The target is a bacterial cytidine deaminase.

Target sequence: MSPTPSPAQRRRLAAAARRAARSAYAPYSKFPVGAAVLTGSGKIFAGCNVENASYGLCNCAERTAIFSAVAAGEREVRAVAVYTPTPHPTLPCGACRQVINEFGPEAVVLCLCDTEGTEEETLPGLLPGAFGPADLLTAPARTDKRRQRPAVR

Starting minibinder: GKYERDVKAIRNSFVYQVLAHGMSKRRMVRRFAKNVAKGYIRRRDARRVAREILRDNGLEDDEELFRRIMEAVERQ

The predicted pose of the binder on its target:
Amino acid sequence: MSPTPSPAQRRRLAAAARRAARSAYAPYSKFPVGAAVLTGSGKIFAGCNVENASYGLCNCAERTAIFSAVAAGEREVRAVAVYTPTPHPTLPCGACRQVINEFGPEAVVLCLCDTEGTEEETLPGLLPGAFGPADLLTAPARTDKRRQRPAVR
Amino acid sequence: GKYERDVKAIRNSFVYQVLAHGMSKRRMVRRFAKNVAKGYIRRRDARRVAREILRDNGLEDDEELFRRIMEAVERQ
Repeated sequence: MSPTPSPAQRRRLAAAARRAARSAYAPYSKFPVGAAVLTGSGKIFAGCNVENASYGLCNCAERTAIFSAVAAGEREVRAVAVYTPTPHPTLPCGACRQVINEFGPEAVVLCLCDTEGTEEETLPGLLPGAFGPADLLTAPARTDKRRQRPAVR
Repeated sequence: GKYERDVKAIRNSFVYQVLAHGMSKRRMVRRFAKNVAKGYIRRRDARRVAREILRDNGLEDDEELFRRIMEAVERQ
């Protein structure tokens, strides 16, 4: 079990996520989002949403931060902070939960907004029945050839 | 004032969710109803804001989706 982030790490993650939103490229949604990830080595990587006129190419802040960490050689995600410019916290979507699950199946997710309200969840709570590497590495031997698709909620 | 700005932020968040996350119609219904249940969108504004969100996302002609949204709000 990876240790949960300390209060100081939570504060640093939150600050990094808020700062990252300033760099967002969001001309279509007008909704700048920032994220920060705490890795197993204790480093913090930030990201922001980067939109594209081709909507299939838009990239959310969480994925930007995670991919940055992976490109730097990190493989374990202990926590993710996400900042949205809303009056209340917003949980990440199923796709982002799945990307987080790939690298941090026990990760803590901190959802930040423009008020004091924060929401903290663990990844198992956000993505019950998660599809992960073990599901692909253990071949199904039963009649259900399309063994469990990833839960998307 | 502040409420109108908050509602605009919520509208923009739906555009973001469609663009960056591919939010499905089912998820759009659930998320909108939650915003009303939490009081972030006043019930008296729910029909108007739902129409605005659908328009923001190019779904203004999807009357079935609008009906589903309003049914979900009423069940709250």

All structures and binding outcomes here are computed predictions, not measurements.

What happens when the binder's serine 13, which rests against the target's Phe31, is mutated to glutamate?

Prediction: Predicted affinity is about the same, and the starting design remains the running best. Glu13 keeps the contact and hydrogen-bonds to target Thr90, perhaps only repaying the cost of drawing a charge out of water.

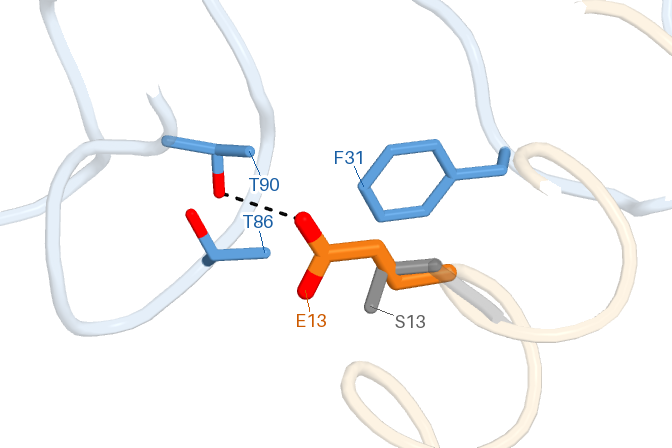
Serine 13 to glutamate, with the old side chain gray, the new one orange, and target Phe31, Thr86 and Thr90 blue. In every panel, a dashed line is a polar contact in that particular model; the text counts only contacts that most of the models share.

What about serine 13 to threonine, alanine 20 to aspartate and arginine 31 to lysine? Ser13 touches target Phe31, and Arg31 grazes target Thr90 and Leu91. Ala20 meets target Cys60 and hydrogen-bonds through its backbone to target Arg63.

Prediction: The variant is predicted to bind far more weakly, with no reliable placement on the target. Repulsion between Asp20 and target Glu51 is plausible, but no mutation is tested alone.

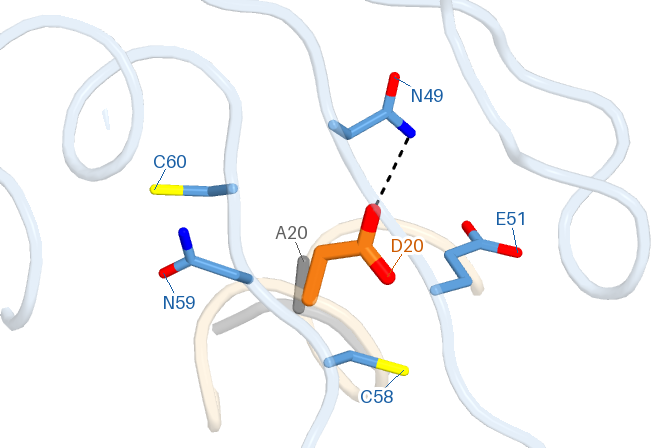
Alanine 20 to aspartate, among target Asn49, Glu51 and Cys60.

How do asparagine 12 to aspartate, tyrosine 16 to leucine and leucine 19 to methionine fare together? Asn12 touches target Phe31; Tyr16 meets target Phe31, Val33 and Asn49; and Leu19 lies against target Tyr28, Ser29 and Tyr55.

Prediction: Predicted affinity decreases sharply, and no dependable complex emerges. Losing the broad ring of Tyr16 may be responsible, though the other mutations could contribute.

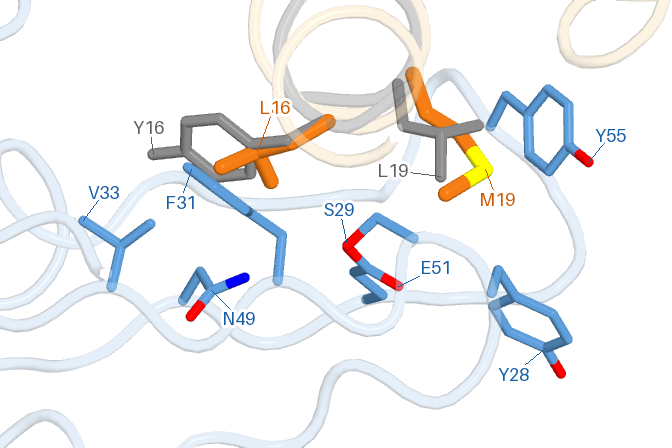
Tyrosine 16 to leucine and leucine 19 to methionine, overlaid on the earlier pose near target Tyr28, Phe31 and Val33.

Does it matter if aspartate 6, which leans on target Pro87, is mutated to asparagine?

Prediction: Predicted affinity holds steady, and the mutation is not kept. Asn6 touches the same proline, suggesting that this contact does not need a charge.

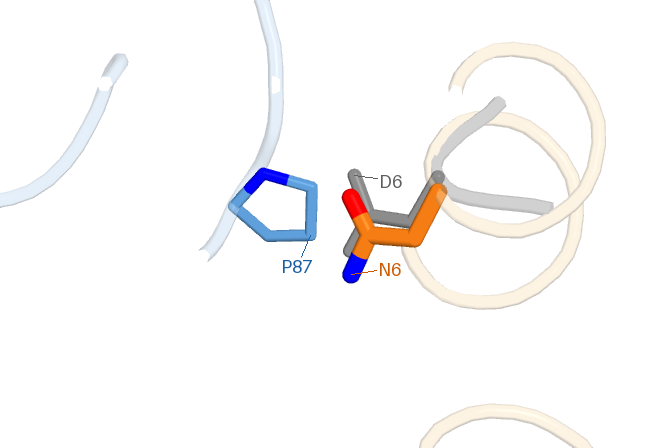
Aspartate 6 to asparagine, beside target Pro87.

Binder Val15 sits against target Ser29. What does valine 15 to threonine do?

Prediction: Binding is predicted to be essentially unchanged, so valine stays. Thr15 keeps the contact, probably because its branched shape resembles valine's, and binder Leu19 now also reaches target Cys58.

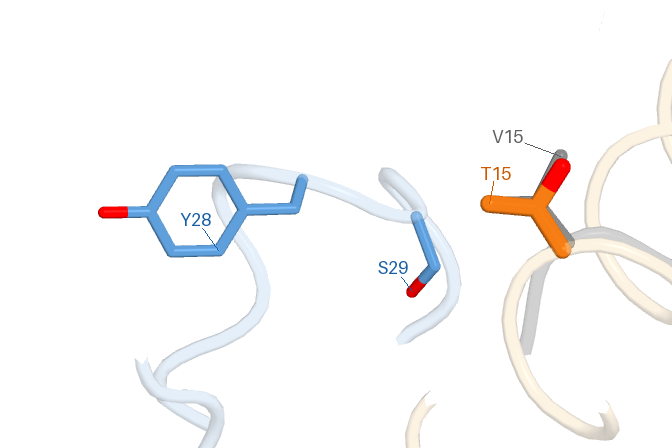
Valine 15 to threonine, near target Tyr28 and Ser29.

What follows from leucine 19 to tyrosine, arginine 26 to tryptophan and tyrosine 40 to histidine? Leu19 contacts target Tyr28, Ser29 and Tyr55, Arg26 lies near the similarly charged target Arg153, and Tyr40 touches target His88.

Prediction: The combination is predicted to weaken binding, and the binder's position becomes uncertain. Tyr19 might crowd its niche, or His40 might offer too little surface, but this trial cannot tell.

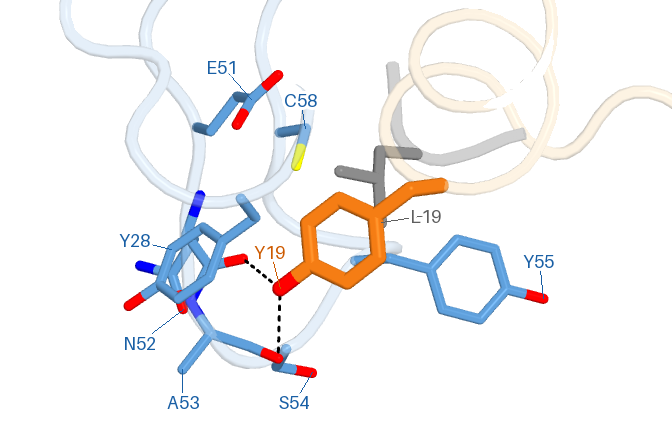
Leucine 19 to tyrosine, among target Tyr28, Glu51, Tyr55 and Cys58.

On the binder's first helix, Ala9 touches target Thr86. How does alanine 9 to methionine fare?

Prediction: This mutation is predicted to strengthen binding and gives a new running best. Met9 trades that contact for target Phe31 and Pro85. Its long, flexible side chain likely covers nonpolar surface that alanine cannot reach.

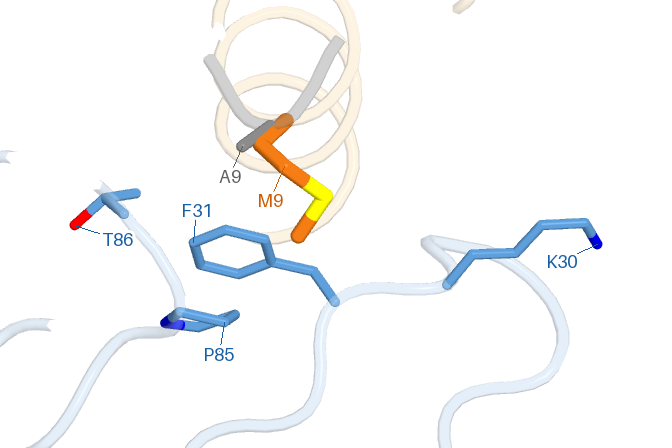
Alanine 9 to methionine, with target Phe31, Pro85 and Thr86.

With Met9 in place, what about aspartate 6 to isoleucine, serine 13 to glutamine and valine 15 to lysine? The old residues touch target Pro87, Phe31 and Ser29, respectively.

Prediction: Predicted affinity is lower, and the set is dropped. Ile6 has no lasting contact, while Gln13 adds a hydrogen bond to target Thr90 and Lys15 gains target Tyr28. Losing the proline contact or partly burying lysine's charge may outweigh those additions.

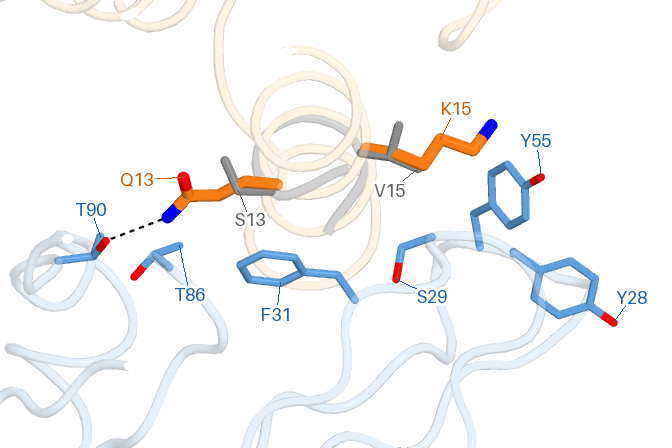
Valine 15 to lysine and serine 13 to glutamine, near target Tyr28, Ser29, Phe31 and Thr90.

What comes of glutamine 17 to leucine, arginine 27 to glutamate and arginine 43 to lysine? Gln17 brushes target Cys93, Arg27 skims target Cys93 and Gly94, and Arg43 makes no consistent contact.

Prediction: Predicted affinity is similar, so the running best stands. Leu17 settles against target Cys93, Glu27 only grazes it, and Lys43 stays unengaged. Binder His21 and Met23 also gain contacts nearby, so this patch may have little more to offer.

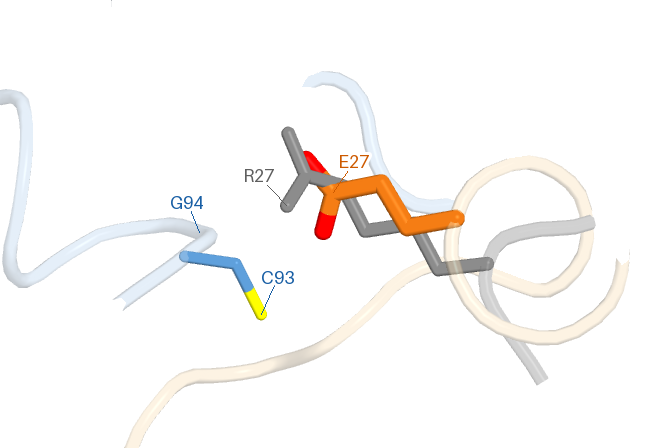
Arginine 27 to glutamate, beside target Cys93 and Gly94.

What does serine 13 to proline do where the binder's first helix meets target Phe31?

Prediction: It is predicted to weaken binding greatly, leaving no credible bound arrangement. Proline lacks the backbone hydrogen that a helix relies on, so it probably distorts this stretch, where glutamate is tolerated.

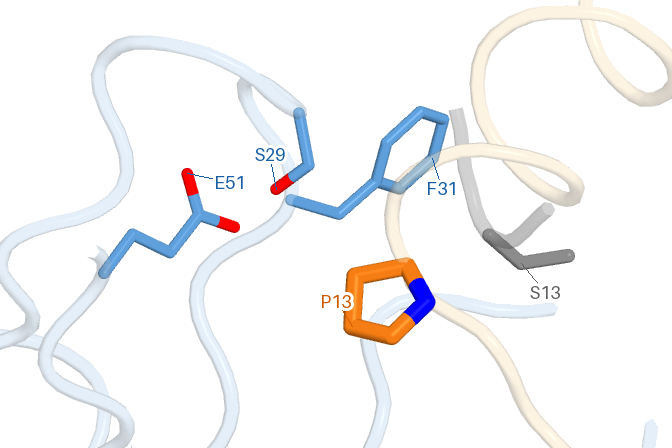
Serine 13 to proline, with target Ser29, Phe31 and Glu51.

Near the binder's tip, Lys2 only just reaches target Pro87. What is the effect of lysine 2 to tyrosine?

Prediction: The variant is predicted to bind about as tightly and is not kept. The binder shifts and Tyr2 finds no stable partner, suggesting a peripheral position.

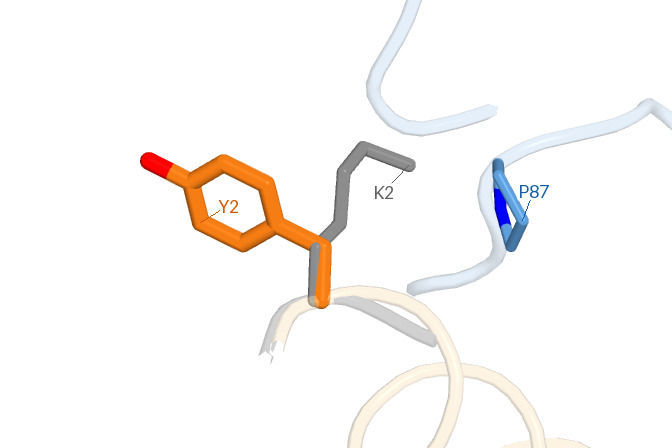
Lysine 2 to tyrosine, with target Pro87.

How about leucine 19 to phenylalanine, where leucine touches target Tyr28, Ser29, Tyr55 and Cys58?

Prediction: Predicted affinity hardly moves, and leucine stays. The binder repositions, with Phe19 against target Tyr28, Glu51 and Cys58. Binder Ile10 and Asn12 gain contacts while Tyr16 and Ala20 lose some, so the effects may cancel.

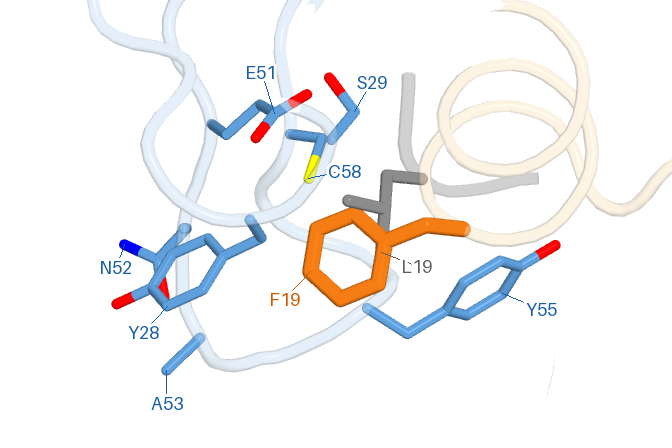
Leucine 19 to phenylalanine, among target Tyr28, Glu51, Tyr55 and Cys58.

What happens with methionine 9 to isoleucine, leucine 19 to glutamine and tyrosine 40 to asparagine? Met9 touches target Phe31 and Pro85, Leu19 nestles by target Tyr28 and Tyr55, and Tyr40 meets target His88.

Prediction: Predicted affinity is much lower, and the complex cannot be modelled reliably. Each mutation gives up reach or nonpolar surface, a plausible cause, though their shares are unknown.

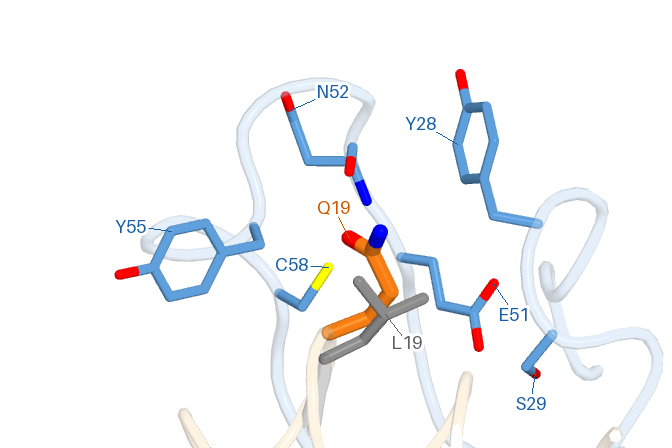
Leucine 19 to glutamine, near target Tyr28, Ser29 and Tyr55.

Binder Ala20 touches target Cys60, with a backbone hydrogen bond to target Arg63. What does alanine 20 to tyrosine do?

Prediction: Predicted affinity increases, making this the running best. Tyr20 lies against target Asn49, Glu51, Cys58, Asn59 and Cys60, hydrogen-bonding to Asn49 and Glu51. Its ring likely fills spare room while its hydroxyl suits the polar neighbors.

The binder also shifts. Its Ile10, Asn12 and Asn35 gain target Pro87, Lys30 and His88, respectively, while its Met9, Leu19 and His21 let go of target Phe31, Cys58 and Cys60.

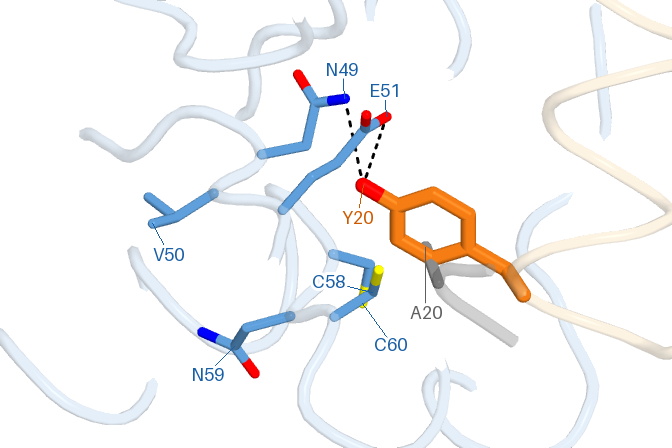
Alanine 20 to tyrosine, among target Asn49, Glu51, Cys58, Asn59 and Cys60.

From there, what about asparagine 12 to tryptophan, tyrosine 16 to lysine and tyrosine 20 to phenylalanine? Asn12 touches target Lys30 and Phe31, hydrogen-bonding to the former's backbone. Tyr16 covers target Phe31 and Val33, and Tyr20 hydrogen-bonds to target Asn49 and Glu51.

Prediction: This design is predicted to bind far more weakly, with no trustworthy pose. Likely causes include a charge on nonpolar surface at position 16 and lost hydrogen bonds at 12 and 20, but none is isolated.

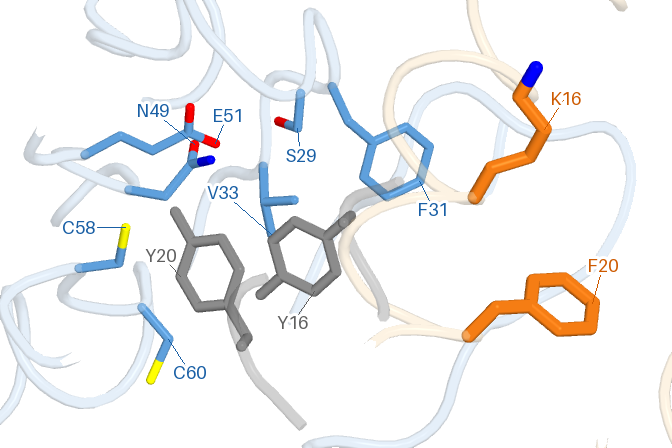
Tyrosine 20 to phenylalanine and tyrosine 16 to lysine, overlaid on the earlier pose near target Phe31, Val33, Asn49 and Glu51.

How do leucine 19 to methionine, asparagine 35 to glutamate and tyrosine 40 to phenylalanine fare? Leu19 touches target Tyr28, Ser29 and Tyr55, Asn35 hydrogen-bonds to target His88, and Tyr40 rests on target Pro87 and His88.

Prediction: The variant is predicted to bind more tightly and becomes the running best. Those contacts all persist, Met19 adds target Glu51, and Glu35 now also presses against target His88. A snugger fit may explain the gain, which belongs to the set as a whole.

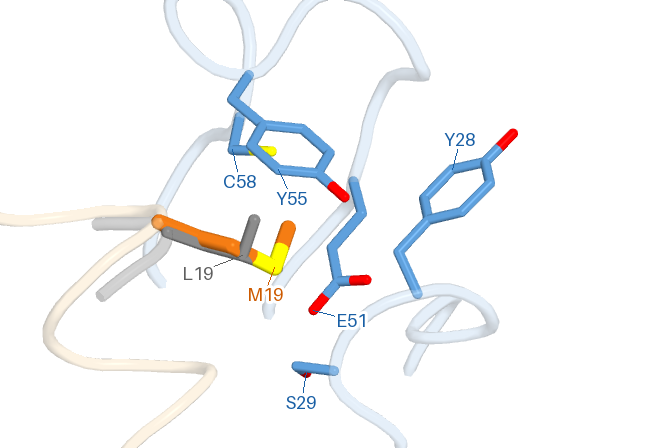
Leucine 19 to methionine, among target Tyr28, Ser29, Glu51 and Tyr55.

That design is the overall best. Carrying Met9, Met19, Tyr20, Glu35 and Phe40, it has a confidently modelled interface and is predicted to bind far more tightly than the start.

Final sequence: GKYERDVKMIRNSFVYQVMYHGMSKRRMVRRFAKEVAKGFIRRRDARRVAREILRDNGLEDDEELFRRIMEAVERQ

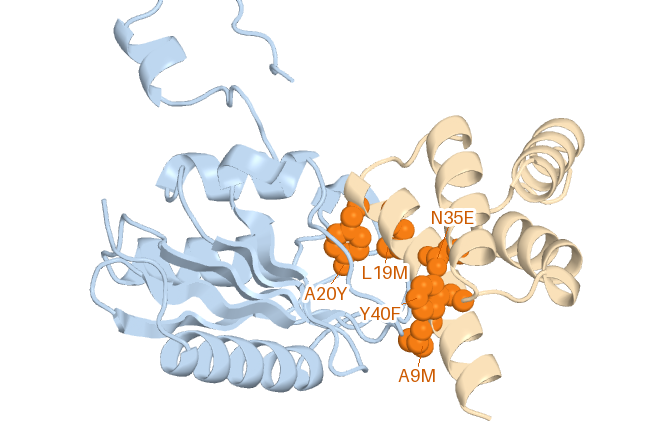
The final complex, with the target pale blue, the binder pale orange and the side chains that differ from the start as orange spheres.

For this target, the predictions favor a binder whose first helix carries most of the interface along the target's loops. The clearest preferences are a long nonpolar side chain at position 9, by target Pro85, and tyrosine at 20, hydrogen-bonding to target Asn49 and Glu51. Combined mutations give less direct support for Asn12 and an aromatic residue at 16 by target Phe31, a nonpolar residue at 19 by target Tyr28, and a hydrogen-bond partner at 35 with a ring at 40 by target His88.

The predictions disfavor proline at binder position 13, along with combinations that put aspartate at 20, leucine or lysine at 16, or glutamine or tyrosine at 19. Extra contacts around target Thr90 and Cys93 bring no predicted gain.